Designing a minibinder against glucose-6-phosphate isomerase

Target, glucose-6-phosphate isomerase: MKKEYEKKTVRKLNDMKDRFKNTKGVRGNPLLYTVYINDFRTYETGLTVIEPGTINKEFYMTKGHRHKKPSREIYIPLSGKGKLLLQGAKAKLISMKKGEVYIIPKNQGHRLINTGNKRFEILTIYSKDTGHDYNFKFKKRVFK

Starting binder, 79 residues: DDLSEKFKKMLKRLAKDDDGPDSFSIEVDDDVIKLRLADGKVSETTMFKLIKSLIKLVFGVDPDDDDFDRLEPIFRYRR

Predicted structure:
Amino acid sequence: MKKEYEKKTVRKLNDMKDRFKNTKGVRGNPLLYTVYINDFRTYETGLTVIEPGTINKEFYMTKGHRHKKPSREIYIPLSGKGKLLLQGAKAKLISMKKGEVYIIPKNQGHRLINTGNKRFEILTIYSKDTGHDYNFKFKKRVFK
Amino acid sequence: DDLSEKFKKMLKRLAKDDDGPDSFSIEVDDDVIKLRLADGKVSETTMFKLIKSLIKLVFGVDPDDDDFDRLEPIFRYRR
């Protein structure tokens, strides 16, 4: 029986508390997002599913990173409503629209943010051997 | 720059297909290349052709038919 995905990454609040401005008073360990991953020889696809919600008014978001090796990525919003946060020298927010395809620049931090009231689903396509710099810090936050 | 022109050529080819988009545009905003197809519904076949072409242009590889068998379910349940 053929699976839709080979592996997945699940992120709950406790996996990334340090990425939110304020987690005081939050009960439990809510699911923030899941990435369903398929591996192809030189690239991967990730179906990123970000749950709706906020942590003290800050929208749910991906952990976010910059690549250790520069590479472009392909982002295709499939459902829901959200923003792409990009950061080189400055931070920029892009409202993503279904029916558009986004080619992500090299050497910038990138993060997806669900600003809607339903799941935000994005197909991401990226090179396998780029590494992730999770120590990279974003300069902008998105609040309800 | 050079990549943007390649995307224009690719989109122009896709627009010639019977089930292709009625129109398209390319916008570059702070190094992000945005490809916009017409507001009308784009067929799954056209979307798969676009994705194949994008992978070829961005990563320099040709995905085979087996690769797309693994991607098709993602789109089937979103319509």

The site is mostly beta sheet. The binder's strand 2 pairs with the backbone of target V101 and I103, while helices 2 and 3 cover a hydrophobic surface that includes target F40, I74, I76, L123 and I125. Salt bridges lie around the edges. All structures and binding outcomes here come from prediction, and none has been measured. Each trial alters the working design, the best one so far.

1. Problem: What does D29W/K34W/V58G do to the starting design? Solution: It comes out far behind in the prediction, with no reliable binding pose. Binder D29 loses the charge that pairs with target K92, K34 grows bulkier beside target Y102, and V58 loses the side chain resting on target R72 and I74. Glycine may also loosen helix 2, but the effects cannot be separated.

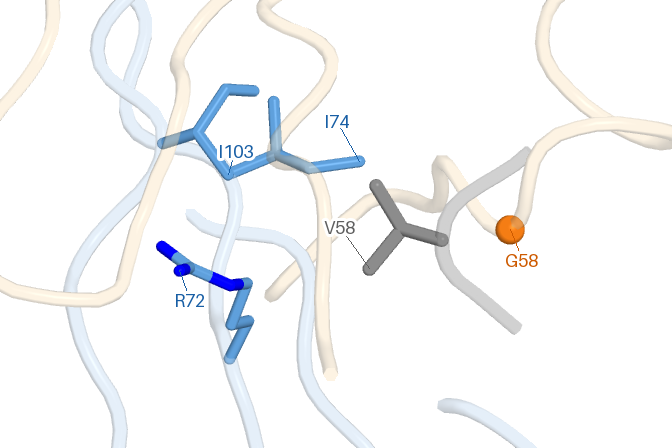
V58G near target R72, I74 and I103, with the old side chain gray, the new residue orange and the target blue. Only one of the repeated predictions is pictured each time, with dashes for its possible hydrogen bonds; the text goes by what most predictions agree on, which may be fewer bonds.

2. Problem: How does L37K/V58I/I74R fare? Solution: The modelled interaction gets much weaker, and the binder cannot be placed with confidence. Binder I74 in helix 3 normally meets target L47, so a charge there may be costly, though either other substitution could contribute.

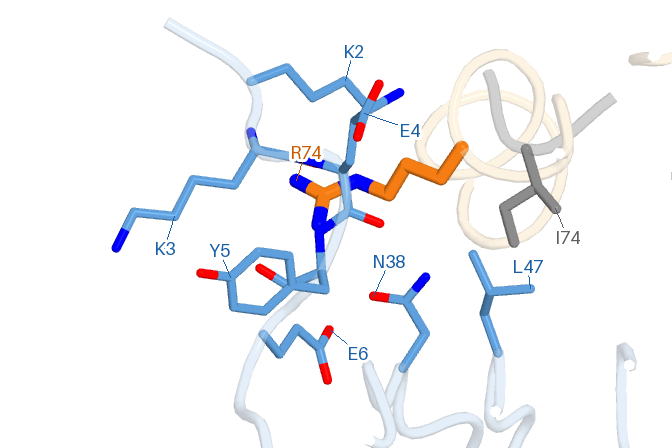
I74R near target E6, N38 and L47.

3. Problem: What follows from D69E/F75L in helix 3? Solution: The prediction holds level, and the working design stays. Neither acid at binder position 69 steadily contacts the target. Leucine at 75 only grazes target L78 and L123, where phenylalanine packs, so the full ring seems dispensable.

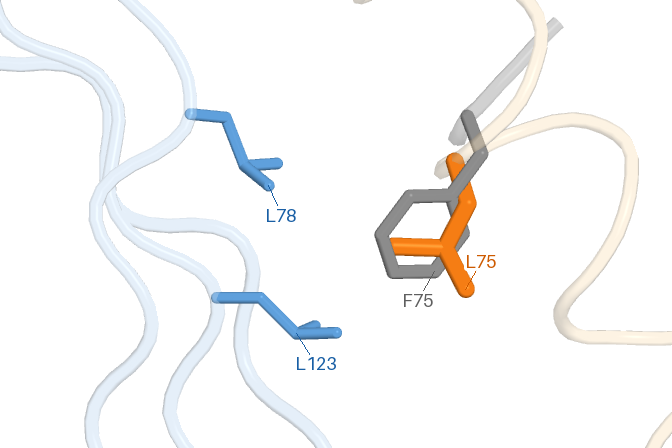
F75L beside target L78 and L123.

4. Problem: How do the loop substitutions D31W/V61N compare? Solution: They come out about even and are not kept. Binder position 31 trades contacts with target R72 and P105 for a patch including L86, K92 and Q108, while its neighbours lose some packing. Position 61 exchanges packing on target Y43 for a hydrogen bond to T42. Gains and losses may cancel.

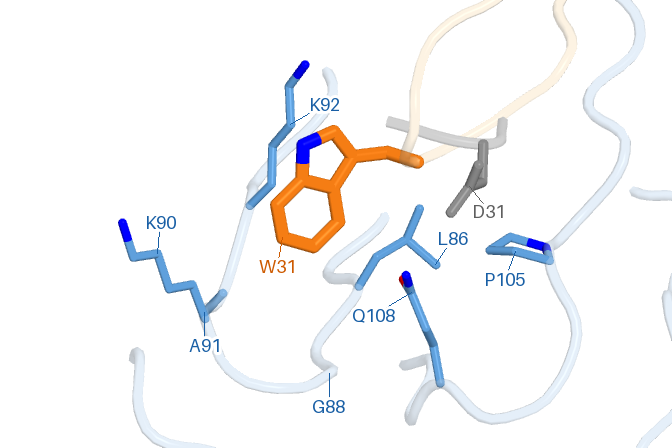
D31W among target L86, K92, P105 and Q108.

5. Problem: What is the effect of I26L/L35I, in strands 1 and 2? Solution: The pair is predicted to stabilize the complex and joins the working design. Binder position 26 still has no steady target contact, and 35 keeps its backbone hydrogen bond to target V101. Elsewhere, binder L54 gains contact with target I103. Subtle repacking, or isoleucine's preference for strands, could explain the gain.

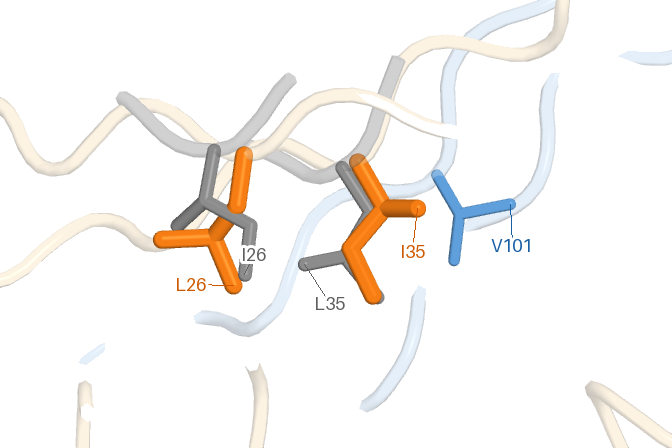
L35I and I26L with target V101.

6. Problem: Where does D31N/I33L land? Solution: It falls behind in the prediction. Binder N31 stays against target P105 but lacks aspartate's backbone hydrogen bond to target R72, while L33 preserves the contacts with target I103. Binder D67 also loses a salt bridge to target R41. The missing polar links are a plausible cause.

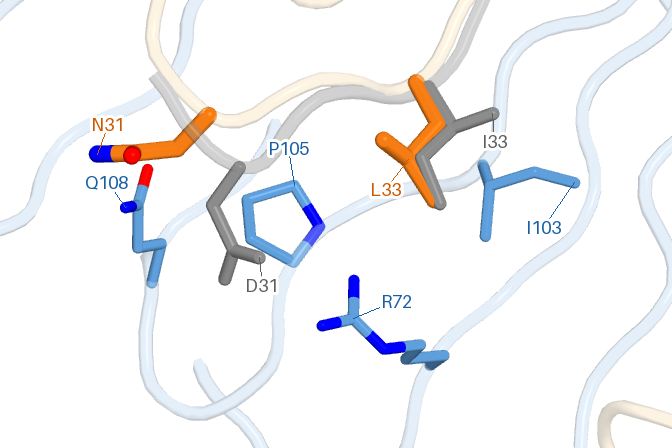
I33L and D31N near target R72, I103 and P105.

7. Problem: What happens with R70K/L71I in helix 3? Solution: Modelled strength is essentially unchanged, so neither is adopted. Like arginine, binder K70 pairs with target E6 and rests on F40, though it swaps a hydrogen bond to target D39 for packing on N38. Binder I71 still covers target F40 and T45. Conserving charge and hydrophobicity appears sufficient.

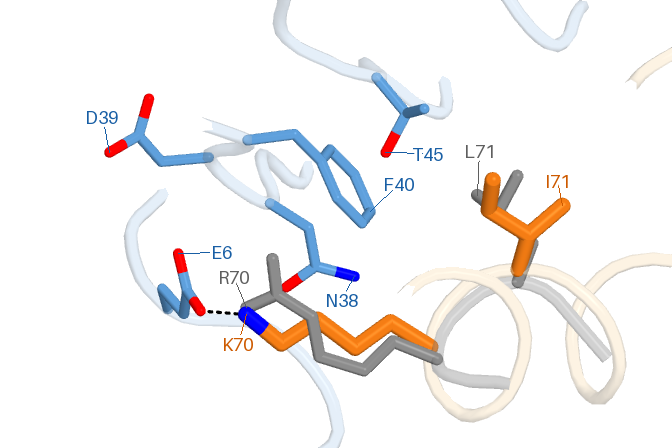
R70K and L71I with target E6, D39, F40 and T45.

8. Problem: How does the complex respond to D29Y/R70H/R78H? Solution: The set is predicted to destabilize it greatly. The three binder positions lose their salt bridges to target K92, E6 and E121 respectively, and the binder shifts. Tyrosine and mostly neutral histidine probably cannot replace so much charge pairing at once.

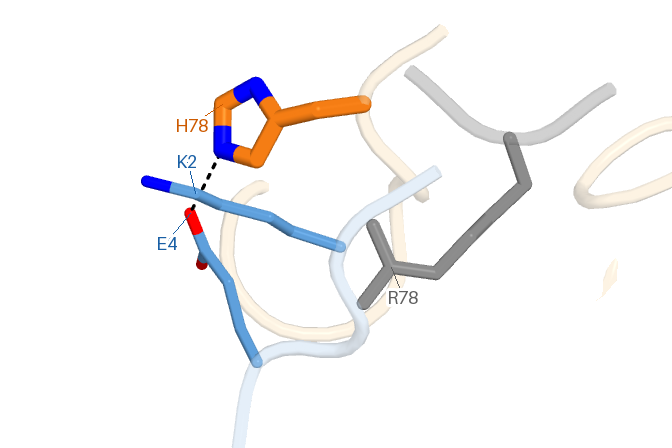
R78H with target K2 and E4.

9. Problem: What comes of V32L/R78Y? Solution: The modelled interaction gets stronger, and both are carried forward. In strand 2, the longer L32 keeps target L86, I94 and P105 and also reaches Y102 and I104. In the binder's tail, Y78 gives up the salt bridge to target E121 and lies against target I76 and L78. Binder D30 gains a backbone hydrogen bond to target Q108. Fuller hydrophobic packing at either substituted position may be responsible.

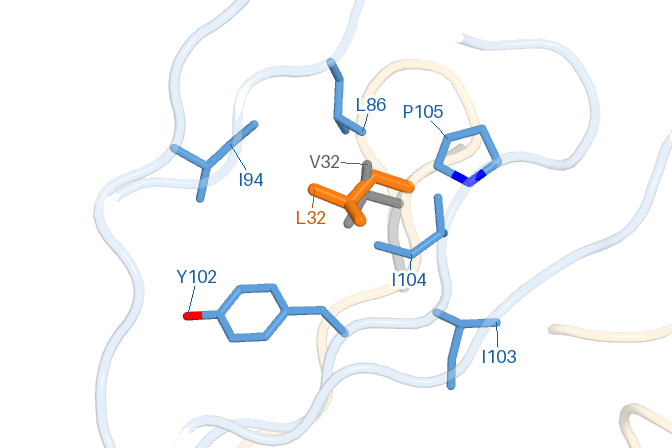
V32L among target L86, I94, Y102, I104 and P105.

10. Problem: How does R36Y/F59A perform? Solution: It comes out behind in the prediction. Binder Y36 touches target E100 without arginine's salt bridge. In helix 2, F59 spans target I74, I125, Y126 and S127, whereas alanine meets only target Y43. Either loss could matter on this evidence.

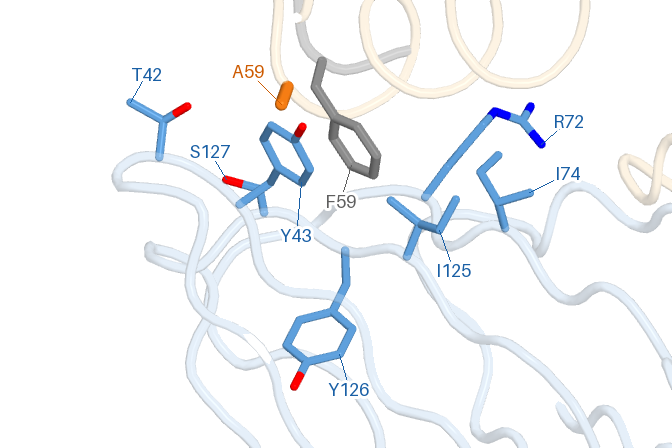
F59A near target Y43, I74, I125, Y126 and S127.

11. Problem: What does R36T/Y77K do? Solution: The prediction is a near tie, leaving the working design in place. Binder T36 loses the salt bridge to target E100, and K77 gives up tyrosine's broad contact with target M1, L78, S79 and E121. New backbone hydrogen bonds, from binder L37 and R79 to target G99 and K98, may compensate.

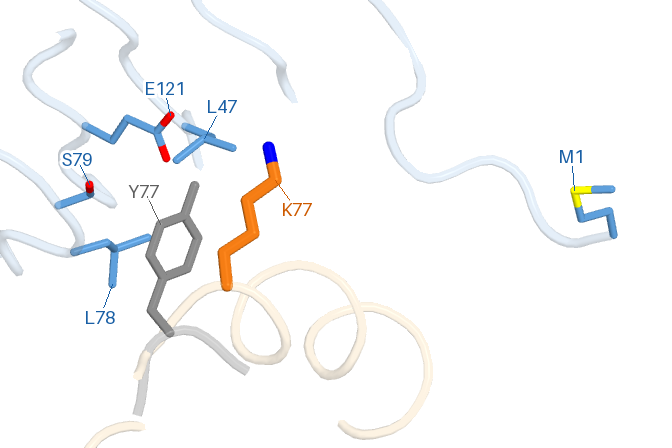
Y77K near target M1, L78, S79 and E121.

12. Problem: What is the result of L50Y/I51E/I55M in helix 2? Solution: The modelled interaction becomes far weaker, and the binder moves. Binder position 50 remains marginal, E51 loses isoleucine's contact with target I76, and M55 keeps target Y43 but loses I125. A carboxylate facing a hydrophobic surface is a likely culprit, although it is not tested alone.

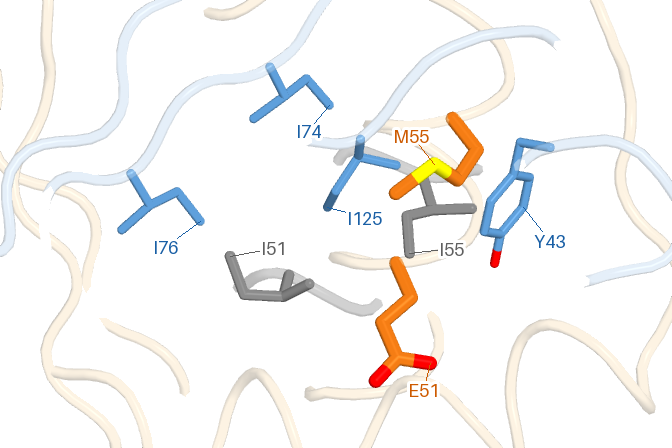
I55M and I51E with target Y43, I76 and I125.

13. Problem: How does D31T/K34N/P63I turn out? Solution: It trails far behind in the prediction. Binder T31 loses aspartate's salt bridge and backbone hydrogen bond to target R72. Binder N34 still contacts target E100 and Y102, and position 63 only brushes target Y43 either way. Losing the acid may matter, as may removing a proline that restrains a loop.

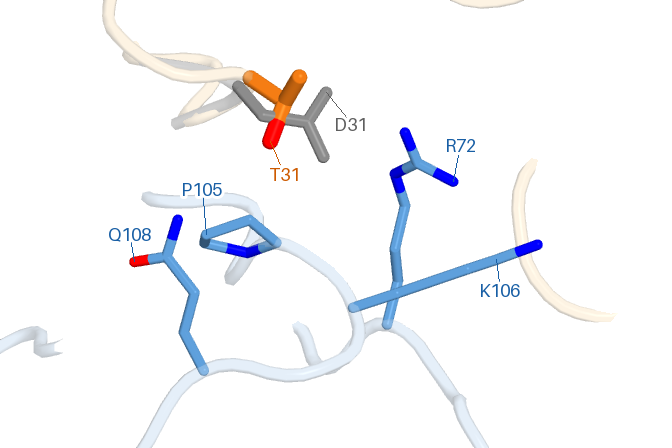
D31T near target R72, P105 and Q108.

14. Problem: What about L37G/F59M/L71Y? Solution: A large destabilization is predicted, and no dependable pose emerges. Glycine may loosen binder strand 2, methionine removes the ring beside target I125, and tyrosine may crowd target F40 and T45, where binder L71 sits. These explanations remain guesses.

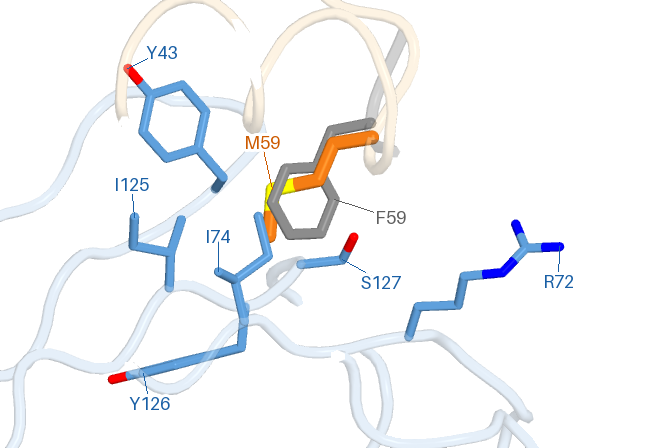
F59M near target I74, I125, Y126 and S127.

15. Problem: How does R36Y/F59I compare? Solution: Predicted stability is about the same, and the pair is not kept. Binder Y36 again lacks the salt bridge to target E100. Binder I59 loses target I74 and I125 but holds Y126 and S127 and adds Y43. Only position 59 differs from trial 10, which points to alanine's small size as the problem there.

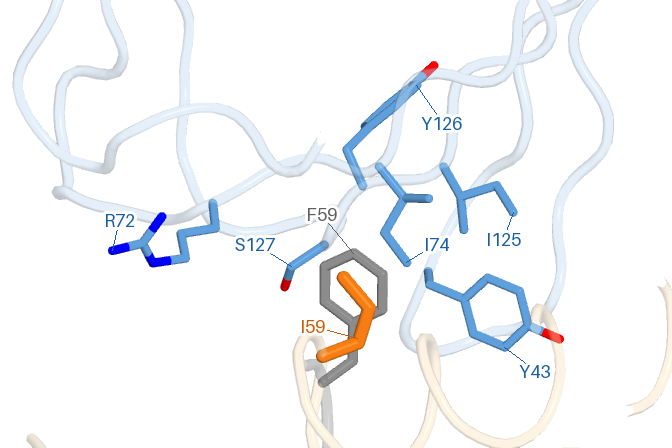
F59I beside target Y43, Y126 and S127.

16. Problem: What follows from F7L/L37I/Y77D? Solution: It comes out ahead in the prediction and becomes the working design. Binder L7 in helix 1 keeps contact with target I103. Binder I37 packs against target G99 and forms a backbone hydrogen bond to it, where leucine hardly reaches. Binder D77 sheds tyrosine's contacts and only skims target K98. Longer strand pairing may outweigh that loss, but no substitution is isolated.

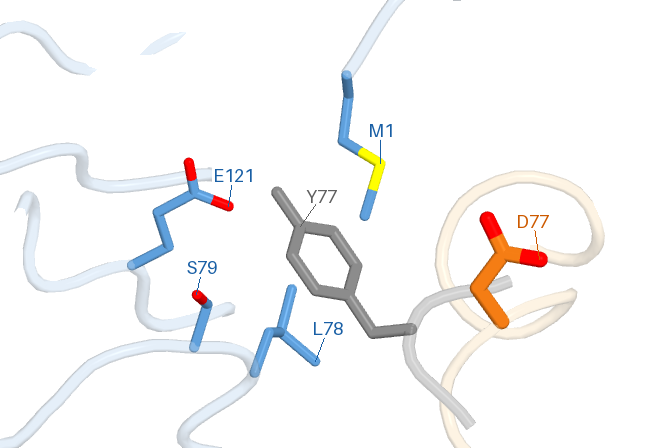
Y77D with target M1, L78, S79 and E121.

17. Problem: What is the effect of D2S/D65K/D67E? Solution: The modelled interaction holds steady, and the working design stands. Binder positions 2 and 65 have no lasting target contact before or after. Binder E67 stays on target F40 but drops the hydrogen bond to Y43, which thus seems to add little.

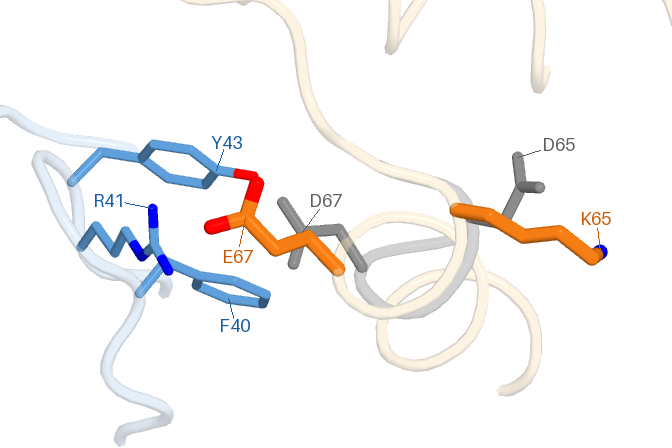
D67E and D65K near target F40, R41 and Y43.

The best design overall carries F7L/I26L/V32L/L35I/L37I/Y77D/R78Y and comes out far ahead of the start in the prediction, with a confidently modelled interface.

Final binder: DDLSEKLKKMLKRLAKDDDGPDSFSLEVDDDLIKIRIADGKVSETTMFKLIKSLIKLVFGVDPDDDDFDRLEPIFRDYR

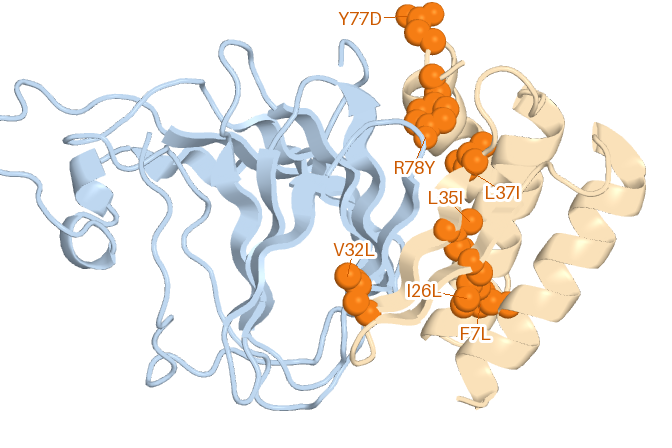
The final complex, with the target pale blue, the binder pale orange and the substituted side chains as orange spheres.

The predictions favor a binder strand whose positions 33, 35 and 37 pair with the backbone of target I103, V101 and G99. The best design has isoleucine at all three, and leucine at 32 against target L86, I94 and I104. They also favor sizeable hydrophobic side chains at binder helix positions 51, 55, 58, 59, 71, 74 and 75, with isoleucine tolerated at 59 and 71, and leucine at 75. At the edges, they favor aspartate at binder 31 facing target R72, though tryptophan finds alternative contacts, and arginine or lysine at 70 facing target E6. The salt bridges at binder 36 and 78 appear expendable.

Judging from combined substitutions, the changes to avoid are charges on the hydrophobic face, glycine in the contacting strand or helices, alanine at 59, small neutral polar residues at 31, and removing several salt bridges together.